User: What is the target?

Advisor: It is a DUF4440 domain-containing protein from Bacillales, possibly just one domain of it. The site consists mostly of strands and adjoining loops.

User: These are the starting sequences.

Target: MENESAALKKHLCQLEQMLLKPEIRSSPKEPEKLLADDFFEFGSSGVDEGGLNIRKMTLYDFKIHPLSENAVLPTFRVKDETRRQDTLRSSIWKFCDGRWQMFFHQGTLIKS

The 92-residue minibinder: QSSIKDFADNIGFAIEVSEEDPEKTIEEIIKEHPNFEPQPQDDEGTRFSPESGVEGAHTYVDKKTGELWLLVLLLLDGKYLLMLLNLGAENQ

How does that binder sit?

Advisor: It has no reliable placement. All structures and outcomes here are model predictions, not measurements. Each design mutates the reference, the best binder so far, and is compared with it.

User: What does Arg47→Gln/Val54→Ile do?

Advisor: It ranks about level, so the reference stays. Neither version settles on the target, leaving no contacts to interpret for these loop mutations.

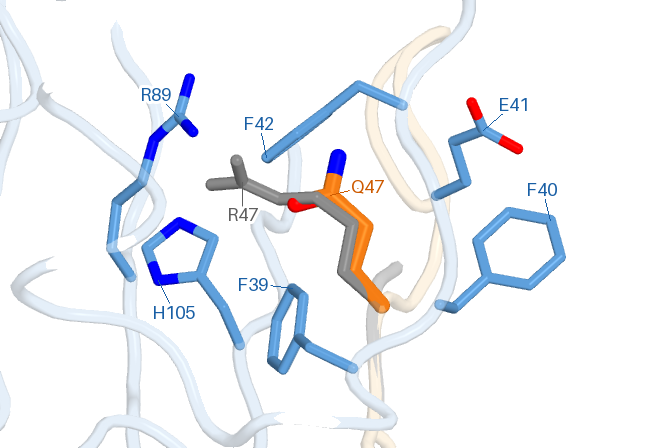
Arg47→Gln near target Phe39 and His105, with old side chains gray, new ones orange and target residues blue. Each close-up shows one of several predicted models, with close polar atoms joined by dashes; some don't hold up in repeat predictions, and the text doesn't count them.

User: And Leu76→Gln/Leu87→Gln?

Advisor: This is predicted to bind far better and becomes the reference. A defined pose appears. Binder Gln87, on strand 6, hydrogen-bonds to target Thr75, packs against Thr75 and Leu88, and makes a backbone hydrogen bond to Arg77. Binder Gln76 grazes target Leu67 and Ser68. Amides may suit these partly polar surroundings better than leucines, though neither mutation is tested alone.

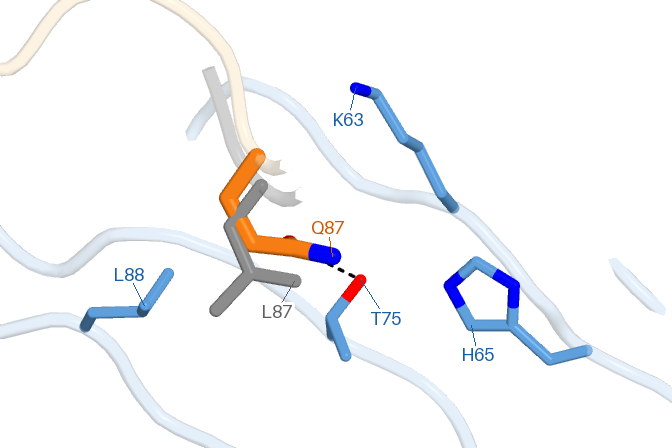
Leu87→Gln with target Lys63, His65, Thr75 and Leu88.

User: What about Phe48→Leu/Pro50→Thr/Ala57→Gly?

Advisor: It ranks far lower. Binder Leu48 keeps target Phe104 but loses Phe42, and binder Gly57 only skims Phe104, where alanine packed. Binder Thr50 gains a hydrogen bond to target Asp38, which probably cannot repay the thinner hydrophobic packing.

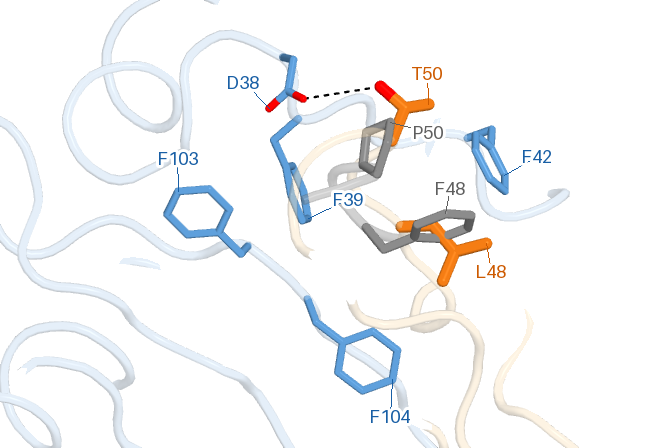
Phe48→Leu/Pro50→Thr with target Asp38, Phe42 and Phe104.

User: How does Pro40→Glu/Gly88→Ala fare?

Advisor: It is expected to reduce affinity sharply, and the pose becomes uncertain. Binder Pro40 packed against target Leu109 and paired backbones with it, while binder Gly88 brushed target Arg77. Proline and glycine have unusual backbone preferences, so either replacement could distort the local shape.

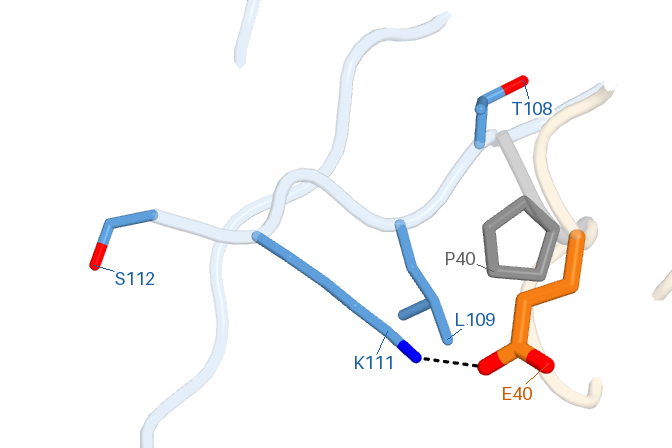
Pro40→Glu with target Thr108, Leu109 and Lys111.

User: Take Arg47→Phe/Phe48→Tyr/Glu51→Lys.

Advisor: Predicted binding is about unchanged, and the reference stands. Binder Phe47 keeps the backbone bond to target His105. Binder Tyr48 still covers target Phe104, and trades Phe42 for packing and backbone pairing with Phe40. Binder Lys51 removes a like-charge pairing with target Asp38 but loses Lys94 and Phe103. Binder Glu44 also loses salt bridges, so gains and losses may cancel.

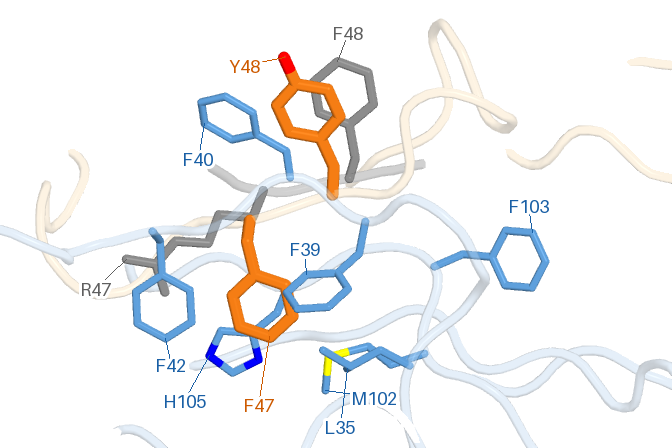
Arg47→Phe/Phe48→Tyr with target Phe39, Phe40, Phe42 and His105.

User: What happens with Gln41→Thr/Glu44→Pro/Ser49→Val?

Advisor: These mutations are expected to hurt. Binder Pro44 gives up salt bridges to target Arg25, Arg55 and Arg89. Binder Val49 still packs against target Phe103 but loses serine's backbone pairing with it and hydrogen bond to Asp38. Binder position 41 remains peripheral, so the lost polar contacts seem the likelier cause.

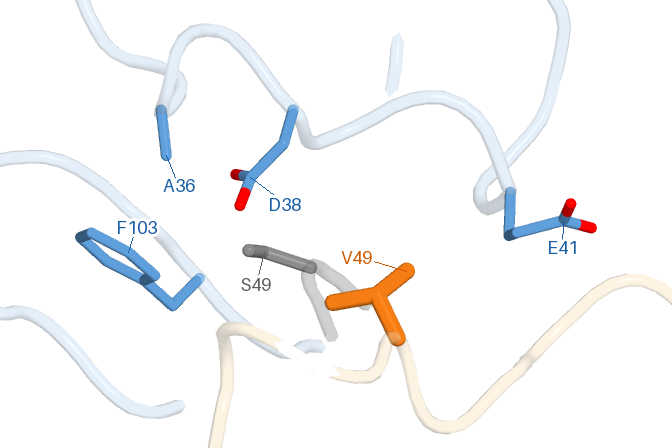
Ser49→Val with target Asp38 and Phe103.

User: And Phe48→Ile/Ala89→Asp?

Advisor: The design is predicted to bind much worse, with no dependable pose. Binder Phe48 lay against target Phe42 and Phe104, and binder Ala89 made a backbone hydrogen bond to target Arg77. Losing the ring is a plausible cause, but the aspartate may contribute.

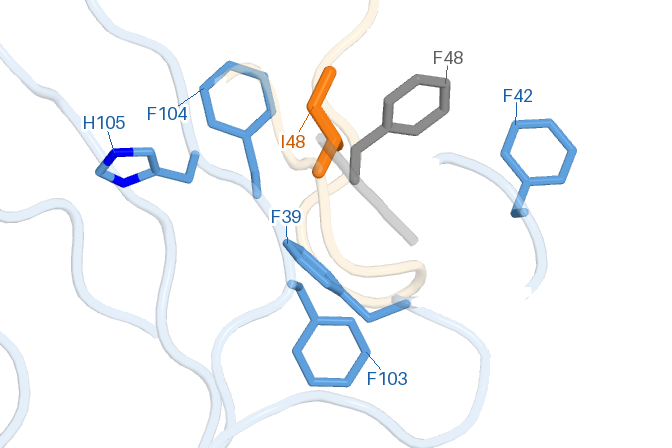
Phe48→Ile laid onto the earlier pose, with target Phe42 and Phe104.

User: What about Glu44→Trp/Gln87→Trp?

Advisor: It ranks far lower and cannot be placed reliably. Tryptophan can reproduce neither binder Glu44's salt bridges to target arginines nor, probably, binder Gln87's fit against target Thr75 and Leu88. Its bulk may also crowd either spot.

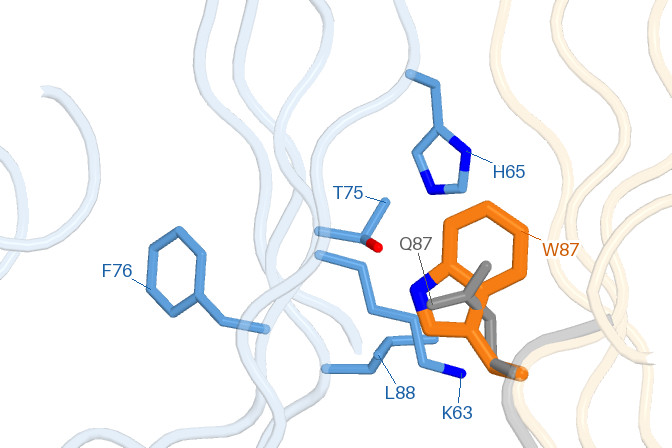
Gln87→Trp laid onto the earlier pose, with target His65, Thr75 and Leu88.

User: How about Arg47→His/Phe48→Val?

Advisor: This is expected to reduce affinity. Binder His47 keeps the backbone bond to target His105 and adds packing against Glu41 and His105. Binder Val48 pairs backbones with target Phe40 and retains Phe104, but loses Phe42. Leucine, isoleucine and valine at 48 all appear in lower-ranked designs, suggesting a preference for a ring.

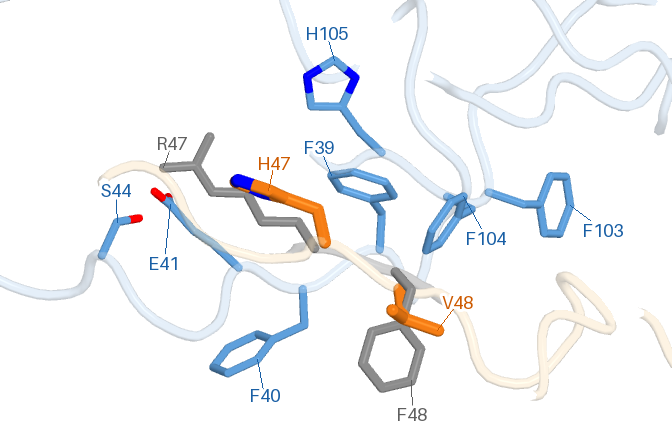
Arg47→His/Phe48→Val with target Phe40, Glu41, Phe104 and His105.

User: What does Asp42→His/Asn86→His do?

Advisor: It is expected to hurt badly, leaving the pose unresolved. Binder Asp42 formed a salt bridge with target Arg89, paired backbones with Gly107 and packed against Leu109. Binder Asn86 had no lasting contact, so the missing negative charge is the likelier explanation.

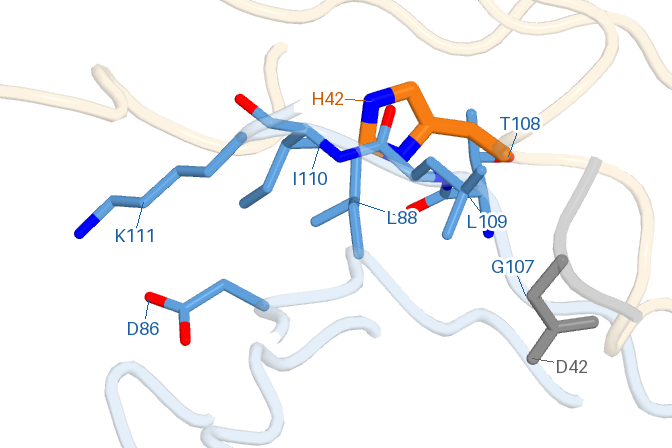
Asp42→His laid onto the earlier pose, with target Gly107, Thr108 and Leu109.

User: And Ile11→Asn/Leu74→Ile/Met83→Val?

Advisor: This ranks higher and becomes the reference. On strand 5, binder Ile74 keeps target Leu67 and adds Ile92, which binder Val54 releases. Binder Val83 touches target Leu67 less than methionine did, and binder position 11 stays off the interface. Beta-branched residues suit strands, which may help, but the contacts single out no cause.

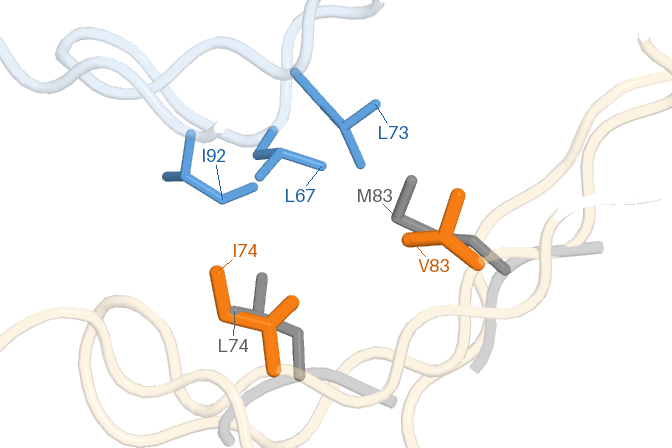
Leu74→Ile/Met83→Val with target Leu67, Leu73 and Ile92.

User: What about Asp43→Pro/Arg47→Gly?

Advisor: The pair is expected to enhance affinity and is carried forward in the new reference. Binder Gly47 sheds packing but keeps the backbone bond to target His105, and removes a positive charge beside Arg89. Binder Pro43 surrenders salt bridges to target Arg55 and Arg83, while binder Asp42 and Glu44 now engage Arg83. Less repulsion or a better loop shape could explain the gain.

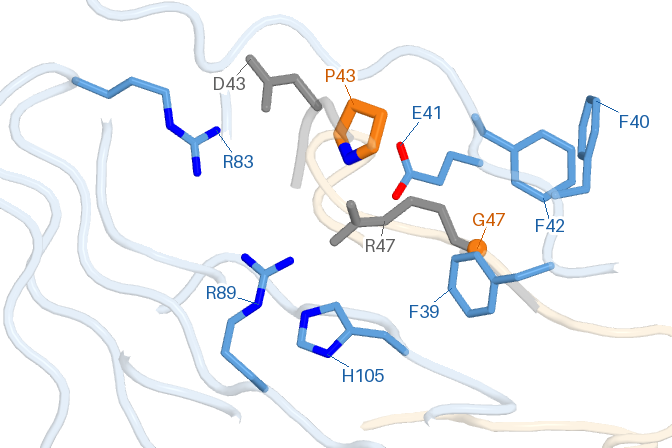
Asp43→Pro/Arg47→Gly with target Arg83, Arg89 and His105.

User: How does Glu51→Tyr/Val54→Leu fare?

Advisor: It is predicted to bind far worse, and the pose shifts. Binder position 51 leaves target Lys94 and Phe103, and position 54 leaves Ile92 and Phe104. Binder residues 46 to 48 lose their backbone pairing with the target, despite new hydrogen bonds from Thr46. The larger side chains may not fit the previous arrangement.

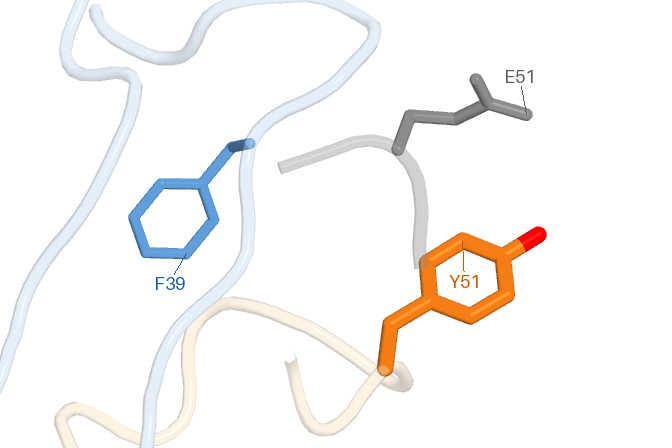
Glu51→Tyr near target Phe39, with the old binder laid onto the new pose.

User: Take Glu44→Lys/Leu70→Val.

Advisor: It ranks much lower, without a trustworthy pose. Binder Glu44 had a salt bridge to target Arg83 and a backbone hydrogen bond to Arg89, so lysine would probably be repelled. Binder Leu70 made only glancing contacts, though its replacement could still matter.

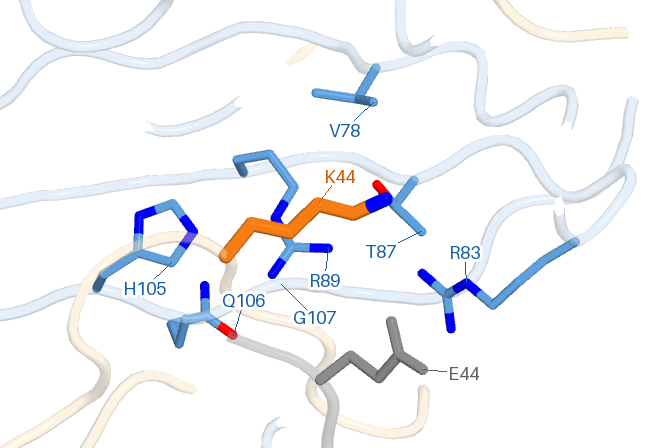
Glu44→Lys laid onto the earlier pose, with target Arg83 and Arg89.

User: And Phe7→Leu/Gly47→Asp?

Advisor: These are expected to hurt. On strand 1, binder Leu7 loses the ring's packing against target His65 and Pro66. Binder Asp47 keeps the bond to target His105, hydrogen-bonds to Phe42's backbone and packs against Phe39 and Glu41. Either the lost ring or a negative charge beside target Glu41 might outweigh those additions.

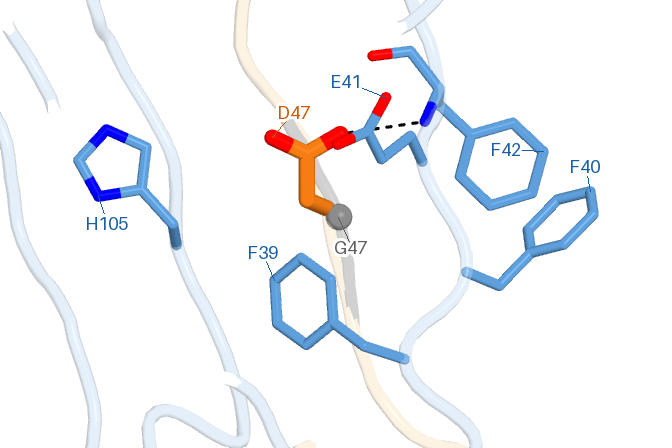
Gly47→Asp with target Phe39, Glu41, Phe42 and His105.

User: What happens with Gly47→Phe/Ser49→Pro/Pro50→Glu?

Advisor: The design is predicted to bind worse. Binder Phe47 gains packing against target Glu32, Leu35, Phe103 and Phe104. However, binder Pro49, lacking a hydroxyl and a backbone NH, loses the bonds to target Asp38 and Phe103, and binder Glu50 leaves Asp38. Backbone pairing from binder Thr46 and Phe48 also disappears, suggesting a disrupted loop.

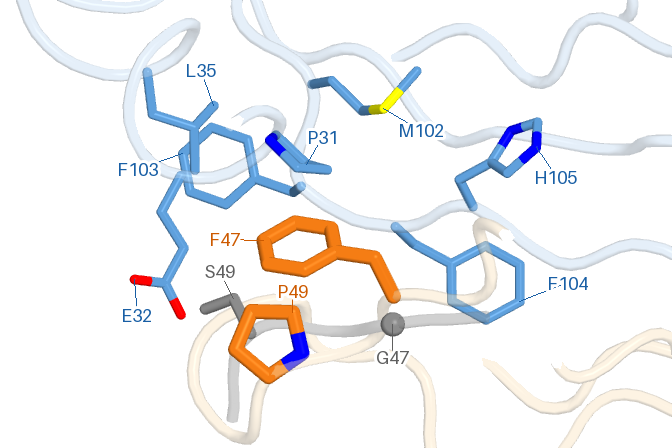
Gly47→Phe/Ser49→Pro with target Glu32, Leu35, Phe103 and Phe104.

User: What about Asp9→Trp/Gln39→Asn/Gln92→Tyr?

Advisor: It is expected to reduce affinity greatly, and no firm pose remains. Binder Gln92 packed against target Arg77, while binder Asp9 and Gln39 only brushed the target. Such modest contacts do not explain so large a drop.

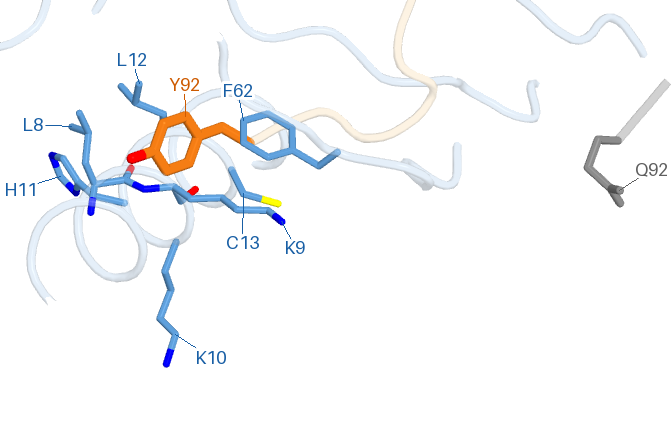
Gln92→Tyr laid onto the earlier pose, with target Lys9, Cys13 and Phe62.

User: Which design is best overall?

Advisor: The one combining Leu76→Gln/Leu87→Gln, Ile11→Asn/Leu74→Ile/Met83→Val and Asp43→Pro/Arg47→Gly. It ranks far higher than the start, with a confidently predicted interface.

Its sequence: QSSIKDFADNNGFAIEVSEEDPEKTIEEIIKEHPNFEPQPQDPEGTGFSPESGVEGAHTYVDKKTGELWLLVLILQDGKYLLVLLNQGAENQ

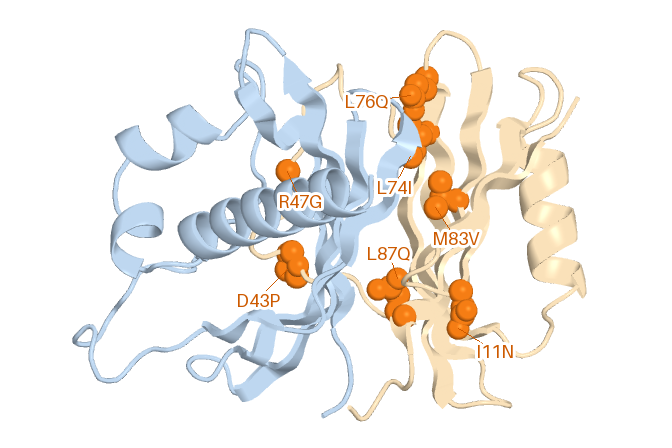
The final complex, with the target pale blue, the binder pale orange and side chains that differ from the start as orange spheres.

User: What does this target want from a binder?

Advisor: The predictions favor a loop that pairs backbones with the target: binder Pro40 with Leu109, Asp42 with Gly107, Thr46 with Phe42, Gly47 with His105, Phe48 with Phe40 and Ser49 with Phe103. They favor acids at binder 42 and 44 facing target Arg83 and Arg89, an aromatic ring at 48 against target Phe104, and serine at 49 for target Asp38. Glycine at binder 47, alongside Pro43, ranks well.

Elsewhere, they favor binder Phe7 against target His65 and Pro66, and compact hydrophobic residues at 54, 57 and 74 over target Phe104, Ile92 and Leu67. Glutamines at binder 76 and 87 hydrogen-bond to target Ser68 and Thr75.

They disfavor removing the acids at binder 42 and 44, aliphatic residues at 48, valine or proline at 49, and tryptophan at 87. Because mutations always come in groups, each single-position preference remains an inference.